Substitutions in an antibody Fv modelled against the thioesterase YciA

The target was the acyl-CoA thioester hydrolase YciA from Salmonella typhi: MTTMDNTPQGELVLRTLAMPADTNANGDIFGGWLMSQMDIGGAILAKEIAHGRVVTVRVEGMTFLRPVAVGDVVCCYARCVKRGTTSISINIEVWVKKVASEPIGQRYKATEALFIYVAVDPDGKPRPLPVQG

The starting Fv, numbered sequentially along each chain (heavy H:, light L:, target residues unprefixed), was: VH: EVKLEESGGGLVQPGGSMKLSCVASRFDFTIVEMNWVRQSPEKGLEWVAQIQIKLNNYATHYAESVKGRFTISRDDSKSSVYLQMNNLRAEDTGIYYCTGLGFANWGQGTLVTVSA VL: DIVMTQAAPSVPVTPGESVSISCRSSKSLTDDDGNNFLYWFLQRPGQSPQLLIYRASTRRSGVPDRFSGSGSGTAFTLRISRVEAEDVGVYYCMQTLEPPYTFGAGTKLELK

The predicted pose of the binder on its target:
């Protein structure tokens, strides 16, 4: 565990409650559910940059650092780390705020990865990103 | 936690066939490109094949040493990737790993031994 | 095919020392957008490869900060400061710019 990362990096794009339906047989929140929250959160920022529809094309460096308990709050922080011609690289950090498990109020980083989005036209084909104005 | 589990390895004679399977769990398999990588004492780590996602029409790529003999495939409904290996040769012997998420996650490997 | 060269097959080290492991490619691994498609792995005895660094310099979360990656184009370096006993193993570089993806031959980190 990296104890030196005390502050989330990026914009808070998604805050959601971890629910019992999202758990594995041991009562831990599924990594797949966390990945879907990261993808949704990253797409929010990517759509703002693209001014439209994006699709996820790649995930790199996915790391599950600490488990997430049912009832705790999952917070996705997104940061654009690179813009290509059609692609947007978004780093996503998942931080957990403990509100249903001890110690109440504690915050920690649970997951981090790089998500690559591509801006697409209505036919689903890649299109150039808008010029930054 | 992400989990990749390979199976299907074993002993096979030269010229034979074998199918490897890898079952993924605890991540969204449908947006992840999947790869097979093998390892032997003589060649070290050697990438074997990749299959891309539905958005890319499940495009495949192969190492030159296996083209025409190996076929990678996937079944998104079963979160599984497969490697069909035909016309096996002694140099195909090694531990075969399933890997994804930008090579961040690897299975434990399955041993393939091609020997007369 | 892009050839990946790790010139040193092994590097002896004393715990607490810093070391660098070099990797060179036969073709630039930097794309038009400035991404460096160079990955570093550690394989400890009896284990699967473990990703340490991706995109040449991005440390995978949870990897100790004594590991760092640098470089671009055709020359890349993995630096390990204050080496610990658990860092022993074989370090591989890999390019993912274009298929066929290719690995270096590995550099074994050995305790003196």
């Amino acid at each position: 565990m990296t104890t030196m990362d005390n502050t989330p990096q990026g914009e808070l794009v998604l805050r959601t409650l971890a629910m019992p339906a999202d758990t594995n047989a041991n009562g831990d929140i599924f990594g797949g559910w966390l990945m879907s929250q990261m993808d949704i959160g990253g797409a929010i920022l990517a759509k703002e940059i693209a001014h439209g529809r994006v699709v996820t094309v790649r995930v790199e460096g996915m790391t599950f650092l600490r488990p997430v308990a049912v009832g705790d709050v999952v917070c996705c922080y997104a940061r654009c780390v690179k813009r290509g011609t059609t692609s947007i690289s978004i780093n996503i950090e998942v931080w957990v705020k403990k509100v249903a498990s001890e110690p109440i109020g504690q915050r920690y980083k649970a997951t981090e990865a790089l998500f690559i989005y591509v801006a697409v036209d209505p036919d689903g084909k890649p299109r150039p990103l808008p010029v930054q104005g | 936690e992400v989990k990749l589990e390979e199976s299907g390895g074993g002993l096979v004679q030269p010229g034979g066939s074998m199918k490897l399977s890898c079952v993924a769990s605890r991540f969204d398999f449908t947006i992840v490109e999947m790869n097979w990588v093998r390892q032997s004492p003589e060649k070290g780590l050697e990438w074997v094949a990749q299959i891309q996602i539905k958005l890319n029409n499940y495009a495949t790529h192969y190492a030159e040493s296996v083209k025409g003999r190996f076929t990678i495939s996937r079944d998104d409904s079963k979160s599984s990737v497969y490697l069909q290996m035909n016309n096996l040769r002694a140099e195909d012997t090694g531990i075969y790993y399933c890997t994804g998420l930008g090579f961040a996650n690897w299975g434990q490997g399955t041993l393939v031994t091609v020997s007369a | 095919d892009i050839v990946m060269t790790q010139a040193a097959p092994s590097v002896p080290v004393t715990p607490g020392e810093s070391v660098s492991i070099s990797c060179r490619s036969s073709k630039s691994l930097t794309d038009d957008d400035g991404n460096n498609f160079l990955y570093w792995f550690l394989q400890r005895p009896g284990q699967s490869p473990q990703l340490l660094i991706y995109r040449a310099s991005t440390r995978r979360s949870g990897v100790p900060d004594r590991f760092s990656g640098s470089g671009s184009g055709t020359a890349f370096t993995l630096r390990i400061s204050r080496v610990e006993a658990e860092d022993v193993g074989v370090y591989y570089c890999m390019q993912t710019l274009e298929p066929p993806y290719t690995f270096g031959a590995g550099t074994k980190l050995e305790l003196k």

No experiment stands behind the structures or binding outcomes described here; all are computed predictions.

Mutant 1. L:R55K and L:S61T both altered CDR-L2. In the starting design, the first baseline, L:R55 formed a salt bridge with E60, while L:S61 lay against T63, L65 and E112 and hydrogen-bonded to the last. The predicted effect on binding was strongly unfavorable, and the pair was dropped. No reliable pose emerged. Lysine preserves the charge, so the loss may have reflected its shorter reach, the branching of threonine, or both.

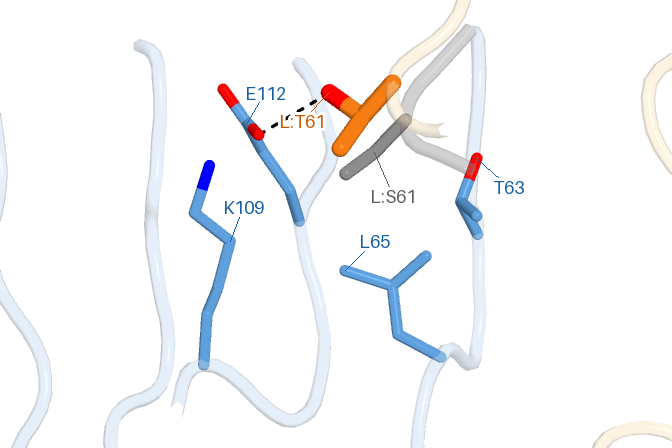
L:S61T beside T63, L65, K109 and E112, with the old side chain gray, the new one orange and target residues blue. Only one of the repeated predictions is pictured each time, with dashes for its possible hydrogen bonds; the text follows the consensus of the predictions, so the two can differ.

Mutant 2. H:G102F, in CDR-H3, was paired with L:S61P. The glycine had shared a main-chain hydrogen bond with V59, on a target strand, and the serine had bonded to E112. Checked in silico, the mutant looked like a weaker binder and was set aside. Its placement was uncertain. A phenyl ring might have crowded the strand, while proline would have removed a hydroxyl and constrained CDR-L2.

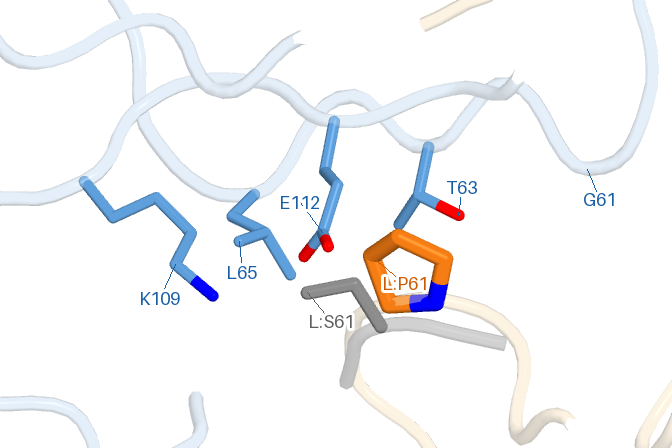
L:S61P laid onto the earlier design's pose, near T63, L65 and E112.

Mutant 3. L:D33H and L:R55N each replaced a charged residue. L:D33, in CDR-L1, had touched G84 and bonded through its backbone to K82; L:R55 had paired with E60. Predicted affinity trailed far behind that of the baseline, which was retained. The complex could not be modelled with confidence. Asparagine cannot form the salt bridge, a plausible cost, although the histidine may also have contributed.

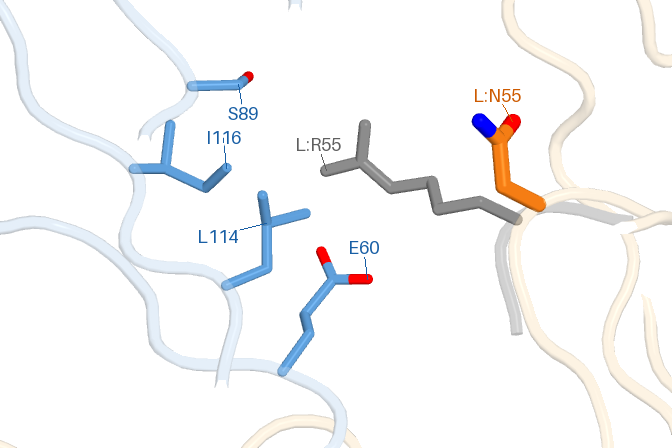
L:R55N laid onto the earlier design's pose, near E60, S89, L114 and I116.

Mutant 4. L:G34M enlarged a CDR-L1 residue that only grazed K82, and L:S61A removed the hydroxyl beside E112. The pair had essentially no computed effect on binding and was not adopted. L:M34 made a backbone hydrogen bond to K82, while L:A61 kept the packing against T63, L65 and E112 but lost the hydrogen bond. Either that bond mattered little or the two changes offset each other.

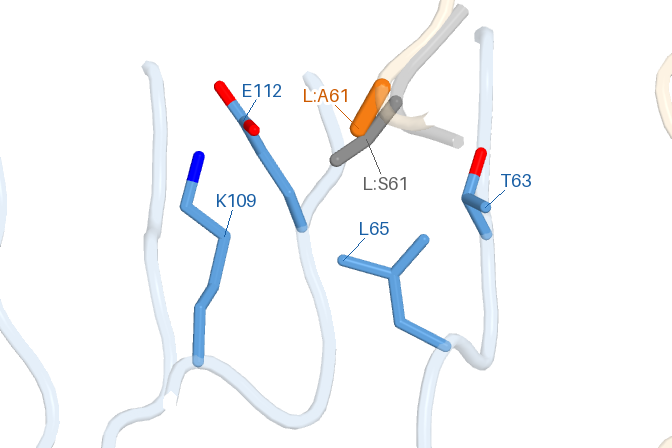
L:S61A with target residues T63, L65, K109 and E112.

Mutant 5. H:G102S, made alone, added a small polar side chain where glycine had bonded to the V59 backbone. With it in place, predicted binding rose, and this mutant became the baseline. The serine hydrogen-bonded to the V59 backbone and rested against E60, as L:R55 now did too. Packing of H:F27 and H:D28 on M35, and of H:L55 on V55, was lost. A closer fit along the strand apparently outweighed those losses.

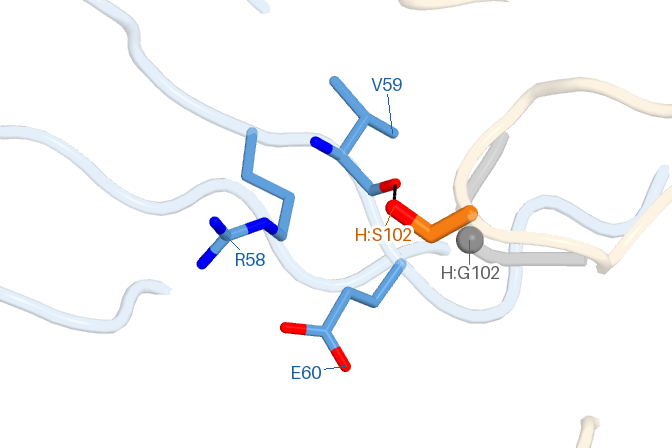
H:G102S with target residues R58, V59 and E60.

Mutant 6. L:D33S, also made alone, changed the residue that touched G84 and bonded through its backbone to K82. What it did to modelled binding was weaken it severely, so the aspartate stayed. No dependable pose was obtained. Serine offers the same backbone groups, which suggested that the aspartate side chain itself mattered, perhaps by attracting the nearby K82 or by shaping CDR-L1.

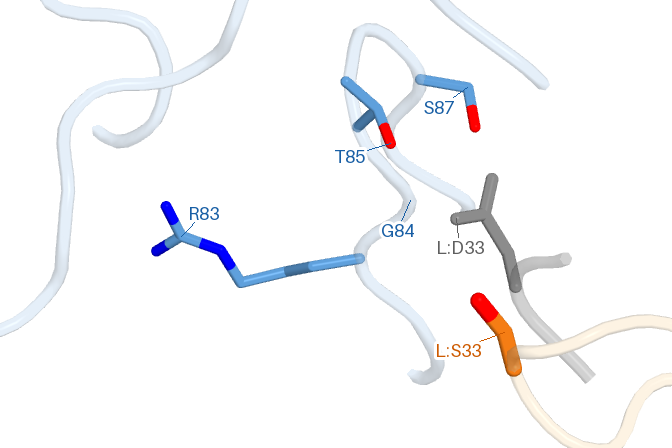
L:D33S with target residues R83, G84, T85 and S87.

Mutant 7. H:I31K replaced a CDR-H1 residue lying against M35, and H:S102A trimmed the serine that engaged V59 and E60. The predicted effect was markedly unfavorable, and neither was kept. The binding geometry remained unresolved. A charge beside the nonpolar methionine and the loss of the serine hydroxyl were both plausible penalties, but they could not be separated.

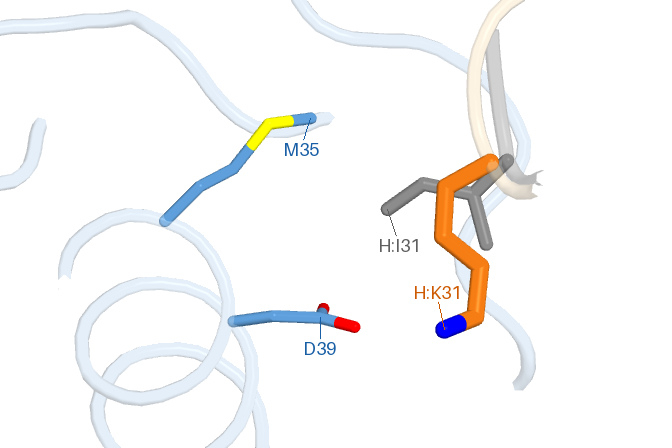
H:I31K laid onto the earlier design's pose, near M35 and D39.

Mutant 8. H:R26Q and H:D28Y altered CDR-H1 where it faced a target helix. H:R26 had shared a main-chain hydrogen bond with G32, whereas H:D28 scarcely reached G32 and M35. Predicted affinity exceeded that of the baseline, and both substitutions were carried forward. H:Q26 kept the bond and touched F30, and H:Y28 lay across G32, M35, S36 and D39. Elsewhere, H:V2 met G31 and H:L55 regained V55, while H:I31 left M35. The ring's coverage of the helix offered a likely explanation, although neither substitution was tested alone.

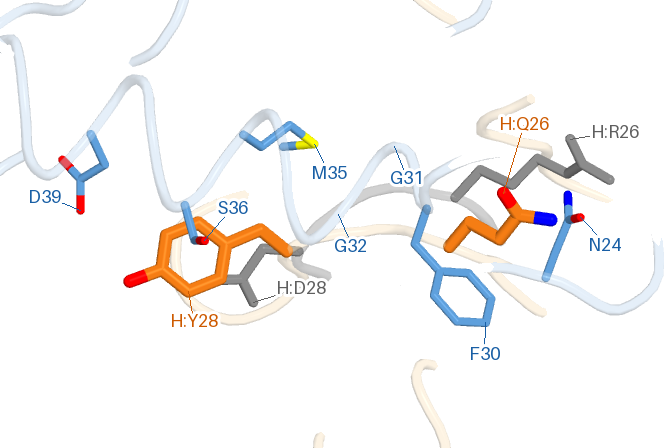
H:R26Q and H:D28Y with target residues F30, G32, M35, S36 and D39.

Mutant 9. L:G34N was combined with the framework substitution L:Y54I. The glycine by now bonded through its backbone to K82, and the tyrosine covered E60, G61 and L114. The computed effect on target binding was highly unfavorable, and the baseline stood. L:N34 preserved the K82 bond, while L:I54 retained E60 and G61 but no longer reached L114. This pointed to lost aromatic packing, without excluding a cost from replacing the flexible glycine.

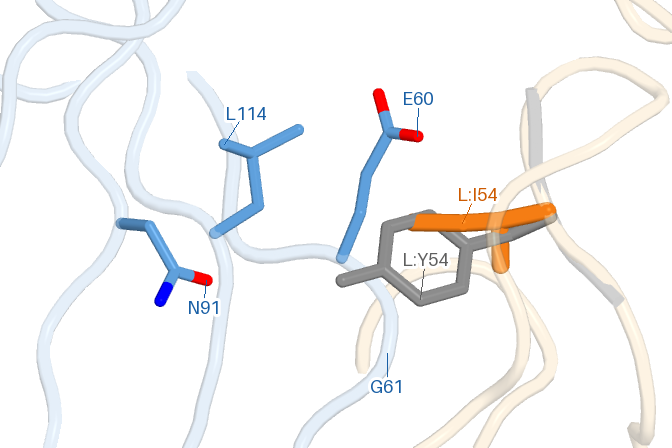
L:Y54I with target residues E60, G61, N91 and L114.

Mutant 10. H:F27Y in CDR-H1 and L:F37R in CDR-L1 replaced two peripheral phenylalanines, the first brushing G32 and M35, the second R58. With both in place, predicted binding rose, and the mutant became the baseline. H:Y27 still only skimmed G32, and L:R37 sat near the like charge of R58, so the direct contacts did not explain the gain. A small shift of the interface may have helped, since L:D33 acquired a hydrogen bond to S87 and L:S61 a backbone bond to T63.

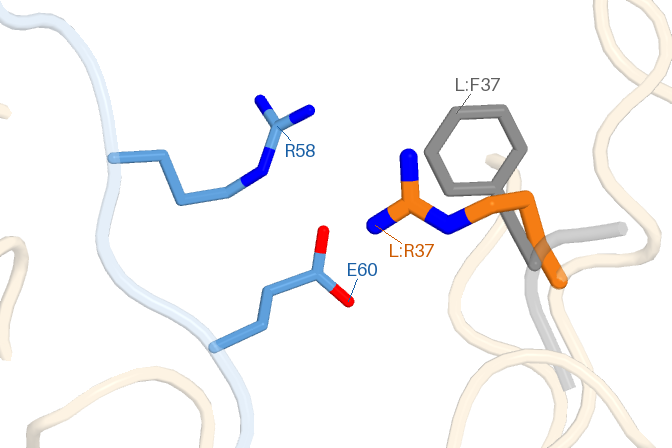
L:F37R with target residues R58 and E60.

Mutant 11. H:L101Y and L:G34W introduced large aromatic side chains. H:L101, in CDR-H3, had nestled among M35, V59 and M62, and L:G34 had made its backbone bond to K82. What the pair did to predicted binding was weaken it greatly, and it was discarded. No trustworthy pose was found. Tyrosine may have been too large or polar for the leucine's nonpolar site, or tryptophan too bulky beside K82.

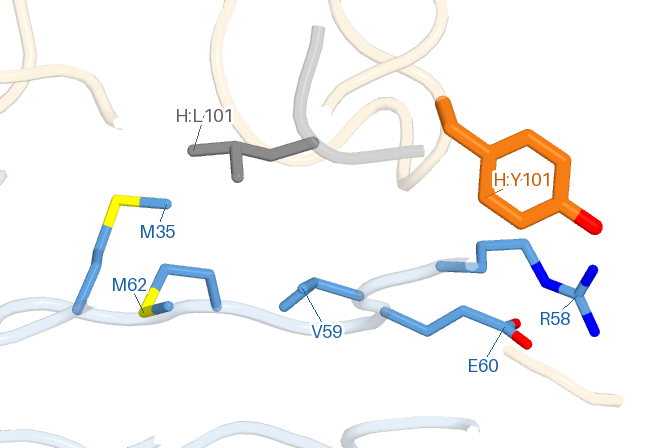
H:L101Y laid onto the earlier design's pose, near M35, V59 and M62.

Mutant 12. H:L101P changed the same leucine, and L:S61T the serine that now bonded to both T63 and E112. The computed effect was strongly unfavorable, leaving the baseline unchanged. The Fv could not be placed reliably. Proline probably filled the nonpolar site poorly and may have distorted CDR-H3. However, both mutants carrying L:T61 had fared badly, so the threonine also remained suspect.

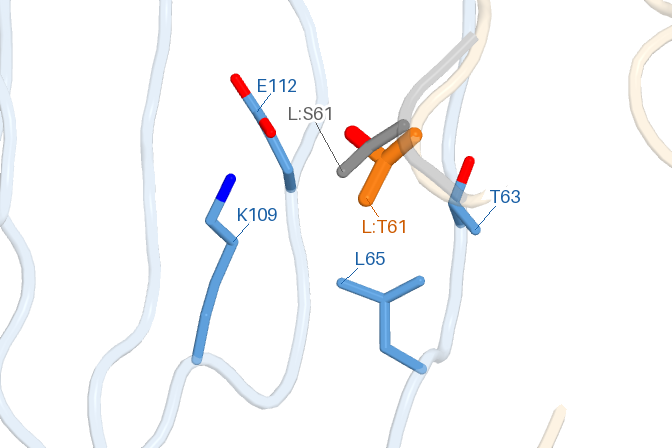
L:S61T laid onto the earlier design's pose, near T63, L65 and E112.

Mutant 13. H:I53G removed a CDR-H2 side chain in marginal contact with T56 and V57, and L:R60H replaced a CDR-L2 arginine bonded to T63 and the M62 backbone. Predicted affinity fell far short of the baseline's, and the pair was rejected. Yet L:H60 kept those bonds, added one to the G61 backbone and packed against G61 and T63, so its contacts gave no evident reason for the drop. H:G53 made no stable contact, and H:L55 lost V55. Glycine may have loosened CDR-H2.

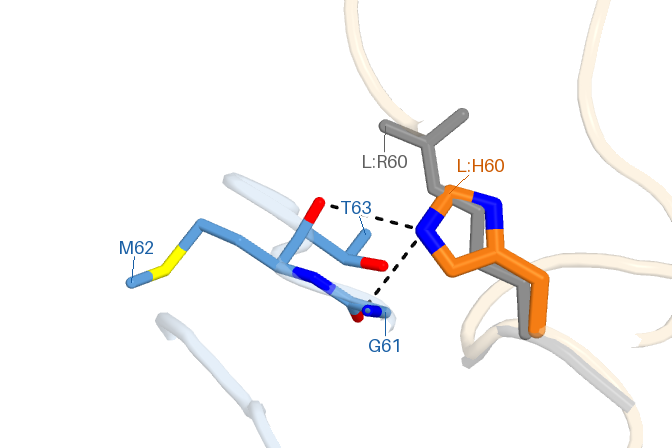
L:R60H with target residues G61, M62 and T63.

Mutant 14. H:Q26R and H:S102G restored two starting residues. The glutamine had engaged F30 and G32, and the serine V59 and E60. Checked in silico, the reversion looked like a downgrade and was not retained. H:R26 made the same contacts as glutamine, whereas H:G102 bonded to V59 but no longer touched E60. Although H:I31 picked up F115, losing the serine was the likelier cause, consistent with its isolated benefit in mutant 5.

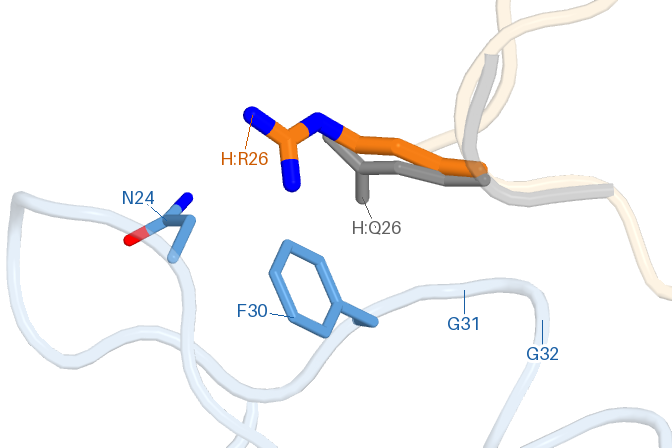
H:Q26R with target residues N24, F30, G31 and G32.

Mutant 15. H:I53L exchanged the residue skirting T56 and V57 for its isomer, and L:S61R lengthened the residue bonded to T63 and E112. Predicted affinity roughly equalled that of the baseline, which was kept. H:L53 remained peripheral. L:R61 held the T63 bond, touched L65 and formed salt bridges with D5 and E112, but also approached K109. That repulsion, with lost packing of H:L55 on V55 and H:L101 on M35, may have cancelled any benefit.

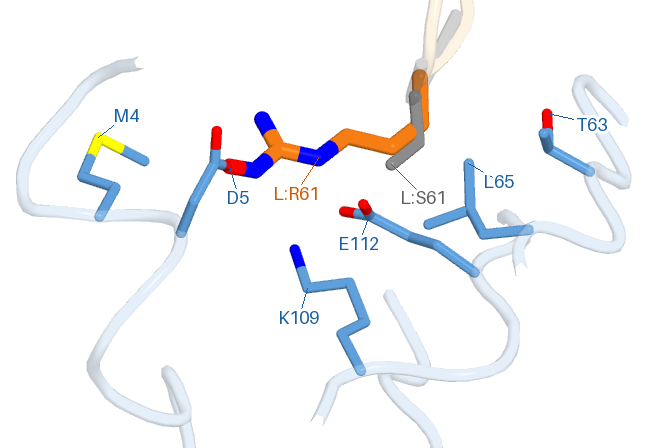
L:S61R with target residues D5, T63, L65, K109 and E112.

Mutant 16. H:L55F enlarged the CDR-H2 residue resting on V55, and H:A104R the CDR-H3 residue resting on G61. For target binding, the pair was predicted to be very unfavorable, and it was dropped. No convincing pose resulted. Because G61 has no side chain, the alanine presumably sat close to the target backbone with little room for arginine, though the rigid phenyl ring might also have fitted poorly.

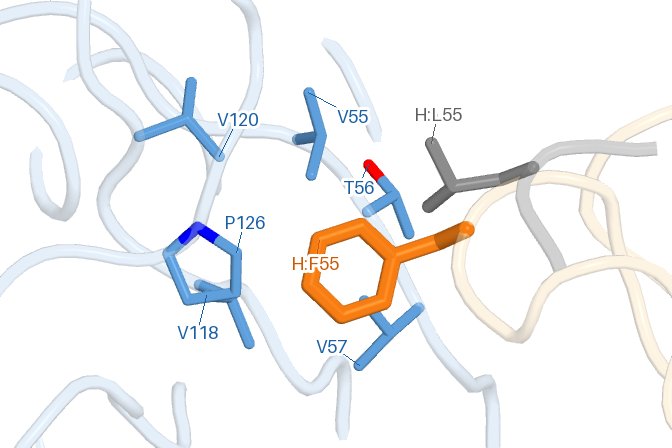
H:L55F with target residues V55, T56, V57, V118, V120 and P126.

Mutant 17. L:Y39R and L:Y54N replaced two tyrosines around E60. L:Y39, in CDR-L1, had hydrogen-bonded to it, and L:Y54 had covered it along with G61 and L114. With these in place, predicted binding fell steeply, and the baseline stood. L:R39 hardly reached E60 despite its complementary charge, and L:N54 bonded to E60 but gave up the packing. Contacts with M35, K82 and G84 were also lost elsewhere. Polar groups alone apparently could not replace the fit of the rings.

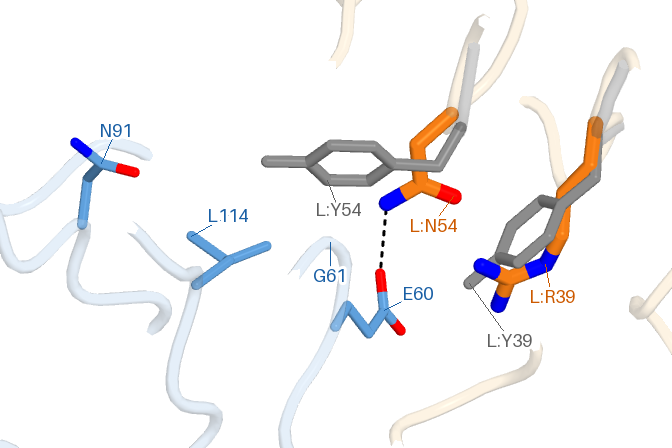
L:Y54N and L:Y39R with target residues E60, G61, N91 and L114.

The best design overall was mutant 10, which carried H:R26Q, H:F27Y, H:D28Y, H:G102S and L:F37R. It was predicted to bind far better than the starting Fv, and its interface was modelled with confidence. Its sequence was: VH: EVKLEESGGGLVQPGGSMKLSCVASQYYFTIVEMNWVRQSPEKGLEWVAQIQIKLNNYATHYAESVKGRFTISRDDSKSSVYLQMNNLRAEDTGIYYCTGLSFANWGQGTLVTVSA VL: DIVMTQAAPSVPVTPGESVSISCRSSKSLTDDDGNNRLYWFLQRPGQSPQLLIYRASTRRSGVPDRFSGSGSGTAFTLRISRVEAEDVGVYYCMQTLEPPYTFGAGTKLELK

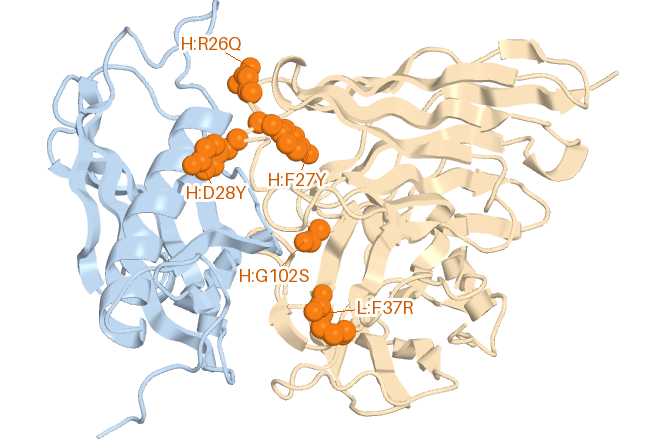
The whole final complex, with the target pale blue, the binder pale orange and side chains that differ from the start as orange spheres.

Taken together, the predictions favored a binder that closely surrounded the target strand at V59 and E60. That meant a small hydroxyl side chain at H:102, arginine at L:55 for the salt bridge, and tyrosines at L:39 and L:54 for hydrogen bonding and packing. Alongside, they favored leucine at H:101 against M35, V59 and M62, and a CDR-H1 with H:Q26 and H:Y28, whose tyrosine covered the helix and, in the final model, bonded to D39. By the loop around G84, they favored aspartate at L:33. Only H:S102 and L:D33 were supported by single substitutions; the other preferences, including the unexplained one for H:Y27 with L:R37, were inferred from pairs.

The predictions disfavored mutants that put bulky residues at H:101, H:102 or H:104, stripped the tyrosines or arginine from around E60, or introduced lysine at H:31 or glycine at H:53. Position L:61 appeared to tolerate alanine or arginine, whereas mutants with threonine or proline there fared poorly. Extra hydrogen bonds and salt bridges did not by themselves ensure stronger predicted binding.